# Nanobody variants against a Micrococcales STAS domain-containing protein

Target, a STAS domain-containing protein from Micrococcales: MRHDQSPGTPPEGEGSVVLFLTSSRARLVLSGEIDVTLRGEIGEAMDEALEASLPIEIDTRGVTFMDSSGVSMLARLSARAPDRLQLIDPPEQVRFLLDLTRIGQLVDIVEADPGFPFDPDPDPGVPAGGVDRAAD

Starting nanobody, numbered sequentially along the chain: EVQLVESGGGVVQPGGSLRLSCAASGFPFFLDIISWVRQAPGKGPEWVSSIDGLSLKTLYADSVKGRFTISRDNSKNTLYLQMNSLRPEDTALYYCAKENMFTGGYDYSSQGTLVTVSS

Predicted structure:
Amino acid sequence: MRHDQSPGTPPEGEGSVVLFLTSSRARLVLSGEIDVTLRGEIGEAMDEALEASLPIEIDTRGVTFMDSSGVSMLARLSARAPDRLQLIDPPEQVRFLLDLTRIGQLVDIVEADPGFPFDPDPDPGVPAGGVDRAAD
Amino acid sequence: EVQLVESGGGVVQPGGSLRLSCAASGFPFFLDIISWVRQAPGKGPEWVSSIDGLSLKTLYADSVKGRFTISRDNSKNTLYLQMNSLRPEDTALYYCAKENMFTGGYDYSSQGTLVTVSS
Repeated sequence: MRHDQSPGTPPEGEGSVVLFLTSSRARLVLSGEIDVTLRGEIGEAMDEALEASLPIEIDTRGVTFMDSSGVSMLARLSARAPDRLQLIDPPEQVRFLLDLTRIGQLVDIVEADPGFPFDPDPDPGVPAGGVDRAAD
Repeated sequence: EVQLVESGGGVVQPGGSLRLSCAASGFPFFLDIISWVRQAPGKGPEWVSSIDGLSLKTLYADSVKGRFTISRDNSKNTLYLQMNSLRPEDTALYYCAKENMFTGGYDYSSQGTLVTVSS
């Protein structure tokens, strides 16, 4: 498999924080090591997610390590977000930190991705499902 | 109760070195970001350096990069700042401060130790 990478892509092994927005949801996708060196990216992503005033989901499935900066991001988001944060399947290290800090009491952990609407417009003019035959 | 107690300040000539220590108690030291901050006479506070207790990754202000080294010893609950190649403009009250995990601001700080760099 070919792996293409532009000059602006973060180096492998370092963490990333990427925000995706739809009309109804905000999702922060965390990958790699989420640590103090990402403080700027974390701050920008938090501000943008909060400005959207949408329910916020945090995809932690790609996290390999989280330090106090990452946990603090979750705490600060939970305090300011309009709804409780949903964390998607955090790894054991992250779960341990959430318990130690008691921030786990401020968030909802979901074990499986509930689906993110990367889909095109949900009204393509043809509804899916239902009975498409009048066979009596 | 949270306490931060610093030591190691003093008078040193330009080009000299000092090592500051900050002993912490009353919180899970390894879970926090702790920073060195300085305040020169008549000036506002200036962030110097930070270290995360879990990752041990460090950040430095441009004015001190290459001259100062922050470190921590989690077994002793102690933060250090090794200051080399000191300059007169490094003269300041140096204190350590703990970041609040829920607000991102500093919620506790030490009283400060004076570092004077002069001939």

All structures and effects on binding below are computed predictions, not measurements.

Round 1. Leu31Ile and Asp52Gly were made together. Binder Leu31 touched target Leu100 and hydrogen-bonded through its backbone to Ser68; binder Asp52 lay against target Val36 and Asp67 and bonded to the Ser68 backbone. The variant was predicted to lose affinity relative to the start, which remained the incumbent. Ile31 kept the leucine's contacts, but Gly52 only grazed the target, and binder Met101 left target Ile103. Losing the aspartate's hydrogen bond was a plausible cause, though neither mutation was tested alone.

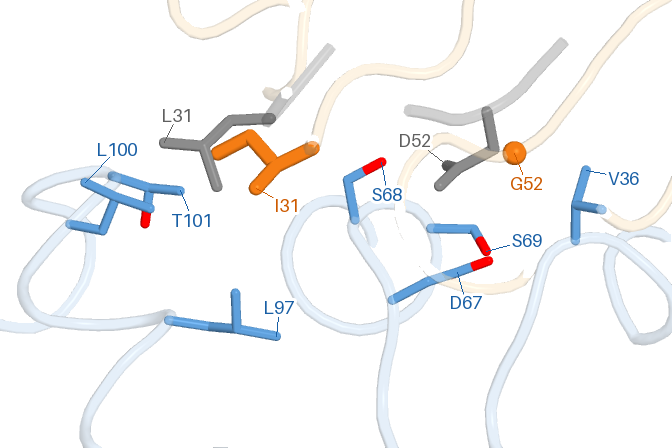
Leu31Ile and Asp52Gly near target Val36, Asp67, Ser68 and Leu100, with old side chains gray, new ones orange and target residues blue. Each close-up shows one of several predicted models, with close polar atoms joined by dashes; some don't hold up in repeat predictions, and the text doesn't count them.

Round 2. Lys57Arg was paired with Met101Leu. The lysine formed salt bridges with target Glu33 and Asp35, and the methionine rested on target Val71, Ser72, Thr101 and Ile103. For predicted binding, the pair was harmful. Arg57 preserved the salt bridges, whereas Leu101 kept only the packing and backbone hydrogen bond with Ser72. The shorter, branched leucine may have lacked the reach for this patch, although the arginine could also have contributed.

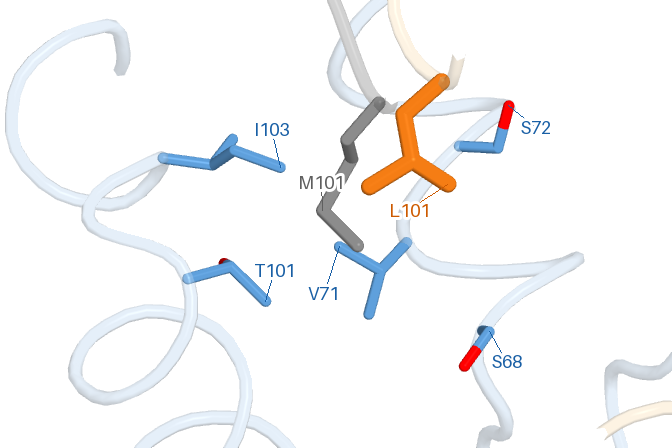
Met101Leu beside target Val71, Ser72, Thr101 and Ile103.

Round 3. Leu54Ile and Asn100Phe replaced a leucine lying against target Asp67 and Leu97 and an asparagine that brushed target Ser72. Swapping them in was expected to leave the nanobody a far weaker binder. The complex could not be modelled reliably, so no contacts explained the loss. Altered branching at 54 or aromatic bulk at 100 may have spoiled the fit.

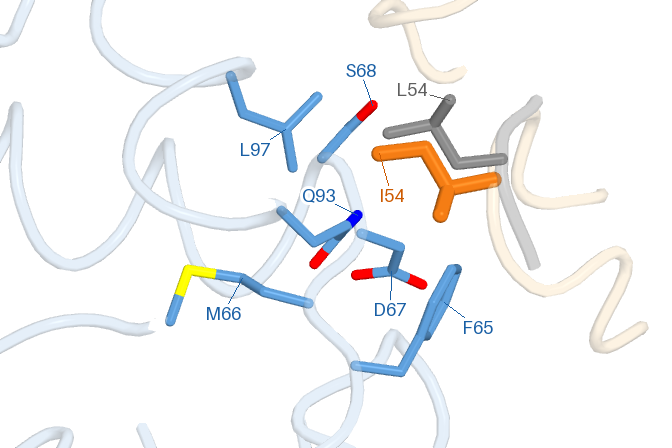
Leu54Ile laid onto the incumbent's pose, near target Asp67, Ser68 and Leu97.

Round 4. Thr58Ala changed a binder residue with no consistent target contact. The variant was predicted to gain affinity and became the incumbent. Ala58 made no lasting contact either, so any effect was presumably indirect, perhaps through its binder neighbours Lys57 and Leu59.

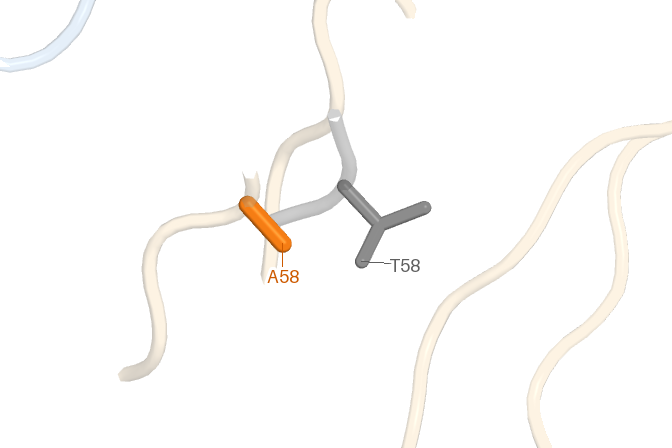
Thr58Ala, with no target residue close enough to draw.

Round 5. Ile34Met came with Phe102Met. The isoleucine had no regular partner on the target, while the phenylalanine sat against target Ala75 and Leu106. For modelled binding, the pair was beneficial, and both were carried forward. Met102 held the same partners, Met34 stayed off the interface, and binder Met101 gained contact with target Ser68. A flexible side chain may have suited the hydrophobic patch, or Met34 may have adjusted the nanobody's internal packing.

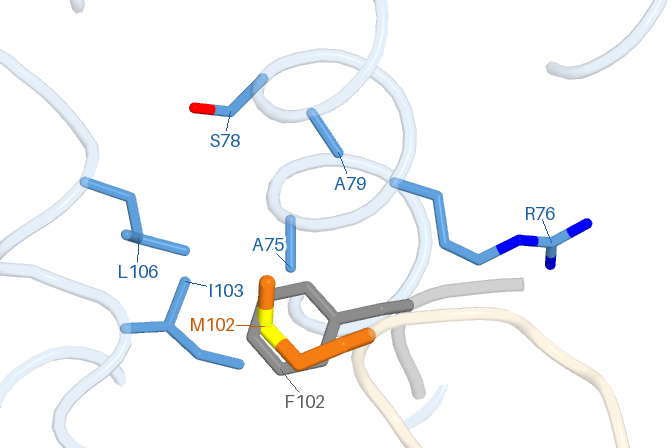
Phe102Met beside target Ala75, Ile103 and Leu106.

Round 6. Lys57Val and Ala58Lys moved a positive charge one position along the binder. Lys57 had paired with target Glu33 and Asp35 and touched Thr37; Ala58 skimmed target Val36. The variant was predicted to lose a great deal of affinity. No dependable binding arrangement emerged. Valine cannot form salt bridges, and a lysine next door probably could not stand in for the original.

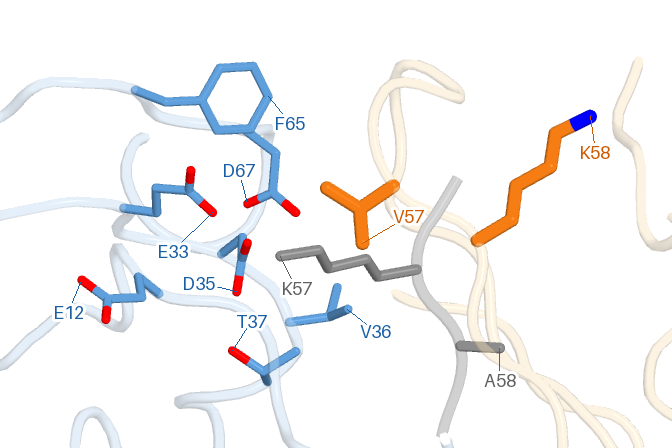
Lys57Val and Ala58Lys near target Glu33, Asp35, Val36 and Thr37.

Round 7. Asp32Ser removed a binder charge that made no sustained contact with the target. The swap was computed to give a stronger binder, which became the incumbent. Ser32 also lacked a steady partner, leaving the gain unexplained by contacts. Less negative charge facing a partly acidic site was one possibility.

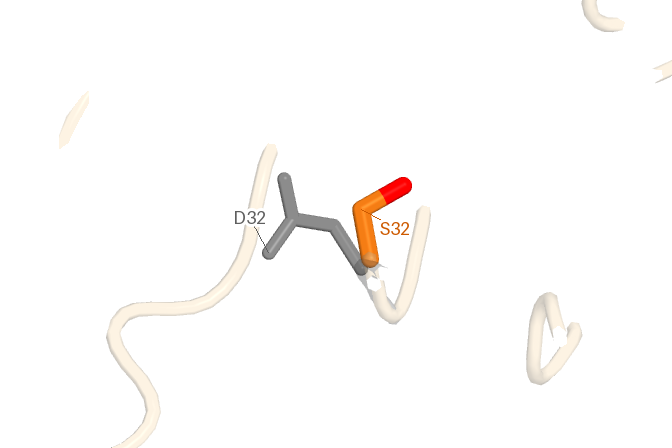
Asp32Ser, with no target residue within drawing distance.

Round 8. Asp52Asn neutralised a side chain that sat close to the like charge of target Asp67, touched Val36 and Ser68, and hydrogen-bonded to the backbones of Ser68 and Ser69. For predicted binding, it was very harmful. Asn52 still touched Val36 and Asp67 and bonded to Ser69, but let go of Ser68. Binder Leu54 and Met101 also left Ser68, and binder Lys57 left target Thr37, although binder Leu54 and Ser55 gained backbone bonds to Asp67. A carboxylate is a good acceptor for backbone NH groups, which apparently outweighed the nearby repulsion.

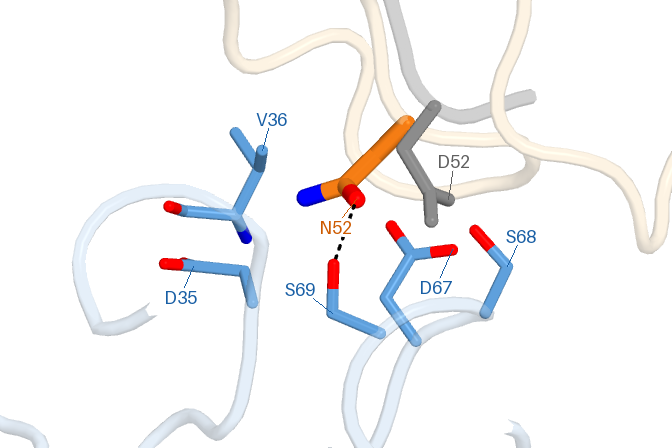
Asp52Asn among target Val36, Asp67, Ser68 and Ser69.

Round 9. Ile33Gln was combined with Met101Tyr. The isoleucine rested on target Ser68 and Ser69, and the methionine spanned target Ser68, Val71, Ser72, Thr101 and Ile103. Swapping them in was expected to leave a much weaker binder. The nanobody shifted on the target: Gln33 hardly reached the serines, Tyr101 held only Ser72, and binder Leu31 lost its backbone bond to Ser68. Both new side chains probably fitted poorly, but their shares could not be separated.

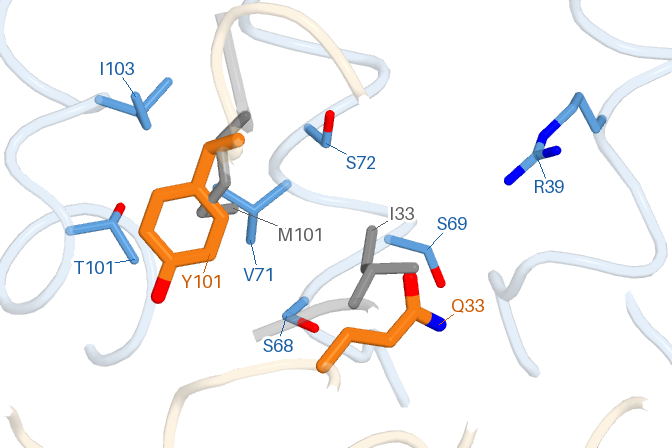
Met101Tyr and Ile33Gln near target Ser68, Ser69, Val71, Ser72 and Ile103.

Round 10. Ile33Gln alone replaced the isoleucine against target Ser68 and Ser69. The variant was predicted to lose affinity heavily. Gln33 made only glancing contact with those serines and target Val36 and Arg39, while binder Asp52 gained a hydrogen bond to Ser68 but lost its packing there. A compact, branched side chain seemed to fit better than a long polar one, even opposite polar residues.

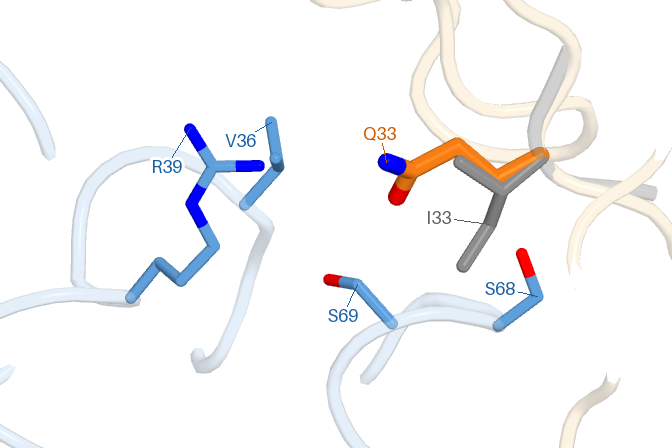
Ile33Gln facing target Val36, Arg39, Ser68 and Ser69.

Round 11. Leu31Thr accompanied Ile33Gln. The leucine touched target Leu100 and bonded through its backbone to Ser68, and the isoleucine met target Ser68 and Ser69. For computed binding, the pair was very harmful. Thr31 lost both Leu100 and the hydrogen bond, and Gln33 scarcely met target Val36 and Ser69. Since Ile33Gln was so costly alone, the threonine's own effect remained uncertain.

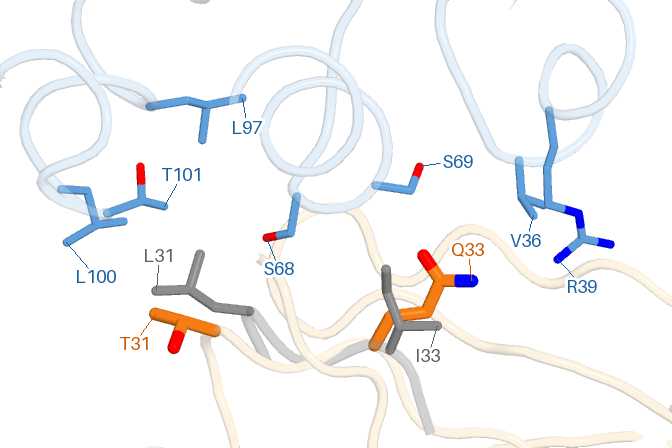
Leu31Thr and Ile33Gln near target Val36, Ser68, Ser69 and Leu100.

Round 12. Asp52Thr replaced the aspartate bonded to the backbones of target Ser68 and Ser69. The swap was predicted to leave a far weaker binder. The nanobody could not be placed with confidence. Threonine's neutral, branched side chain probably could not reproduce the carboxylate's hydrogen bonds, in keeping with the asparagine result.

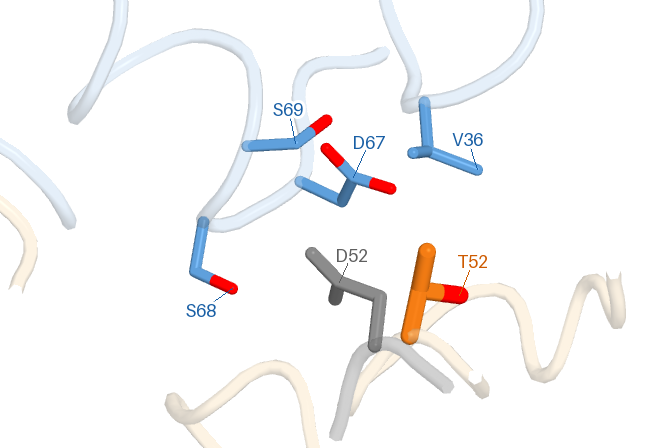
Asp52Thr beside target Val36, Asp67, Ser68 and Ser69.

Round 13. Ser55Val changed a serine that nestled against target Phe65 and Asp67 and hydrogen-bonded to the latter. The variant was expected to suffer a large loss of affinity. Its position on the target was uncertain. Valine has no hydroxyl to offer Asp67 and may also have crowded this target loop.

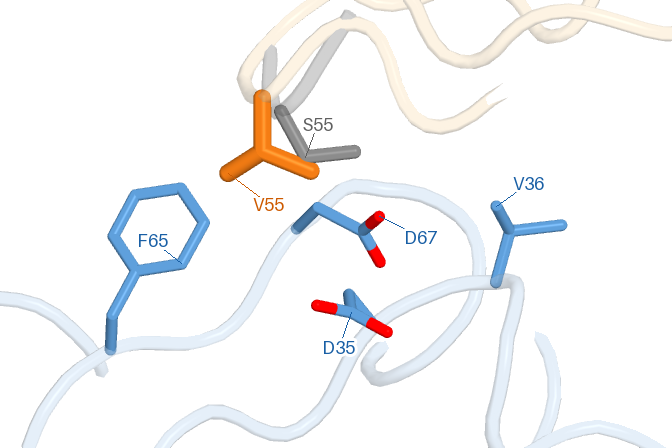
Ser55Val laid onto the incumbent's pose, near target Phe65 and Asp67.

Round 14. Leu31Phe enlarged the residue that touched target Leu100 and made a backbone bond to Ser68. For modelled binding, it was harmful. Phe31 kept both interactions and also reached target Thr101, so the contacts did not account for the loss. The rigid ring may have fitted the helix surface less comfortably than leucine.

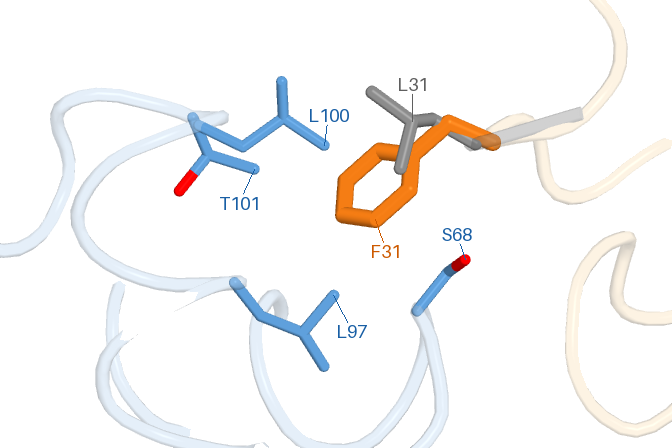
Leu31Phe beside target Ser68, Leu97, Leu100 and Thr101.

Round 15. Ile33His and Asp52Thr altered residues that both met target Ser68 and Ser69, the isoleucine by packing and the aspartate with hydrogen bonds. Swapping them in was predicted to leave a much weaker binder. No trustworthy complex was obtained. Asp52Thr had done the same alone, so little could be inferred about histidine.

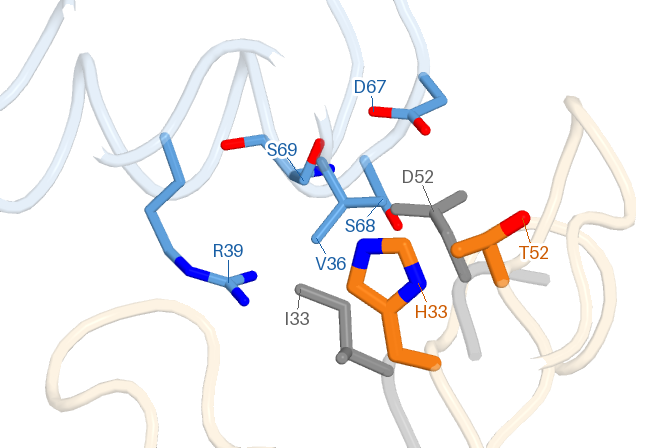
Asp52Thr and Ile33His near target Val36, Arg39, Asp67, Ser68 and Ser69.

The best design was the incumbent from round 7, carrying Asp32Ser, Ile34Met, Thr58Ala and Phe102Met. It was predicted to bind far better than the start, with a confidently modelled interface.

Final nanobody: EVQLVESGGGVVQPGGSLRLSCAASGFPFFLSIMSWVRQAPGKGPEWVSSIDGLSLKALYADSVKGRFTISRDNSKNTLYLQMNSLRPEDTALYYCAKENMMTGGYDYSSQGTLVTVSS

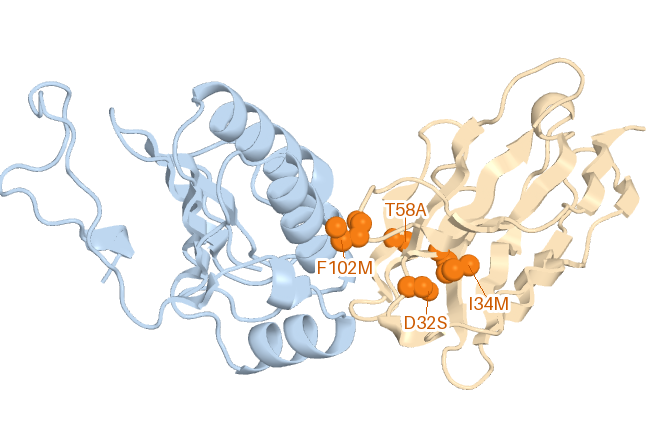
The whole final complex, with the target pale blue, the binder pale orange and side chains that differ from the start as orange spheres.

The predictions favored a binder that fitted closely around target Asp67, Ser68 and Ser69. That meant aspartate at binder position 52 to accept backbone hydrogen bonds, compact hydrophobic isoleucine at 33, and a small hydroxyl side chain at 55. Leucine was preferred to phenylalanine at 31, against target Leu100. Paired mutations suggested, less firmly, a positive charge at 57 for target Glu33 and Asp35, leucine at 54 for target Leu97, and long, flexible methionine at 101 for target Val71, Thr101 and Ile103. Binder Phe30, Leu59 and Glu99 met target Leu100, Val36 and Arg39 respectively, but were never varied.

Predicted gains came with small neutral residues at 32 and 58, away from direct contact, and with methionines introduced together at 34 and 102, the latter covering target Ala75 and Leu106. The clearest changes to avoid were neutralising binder Asp52, despite its acidic neighbour on the target, and placing glutamine at 33 or valine at 55.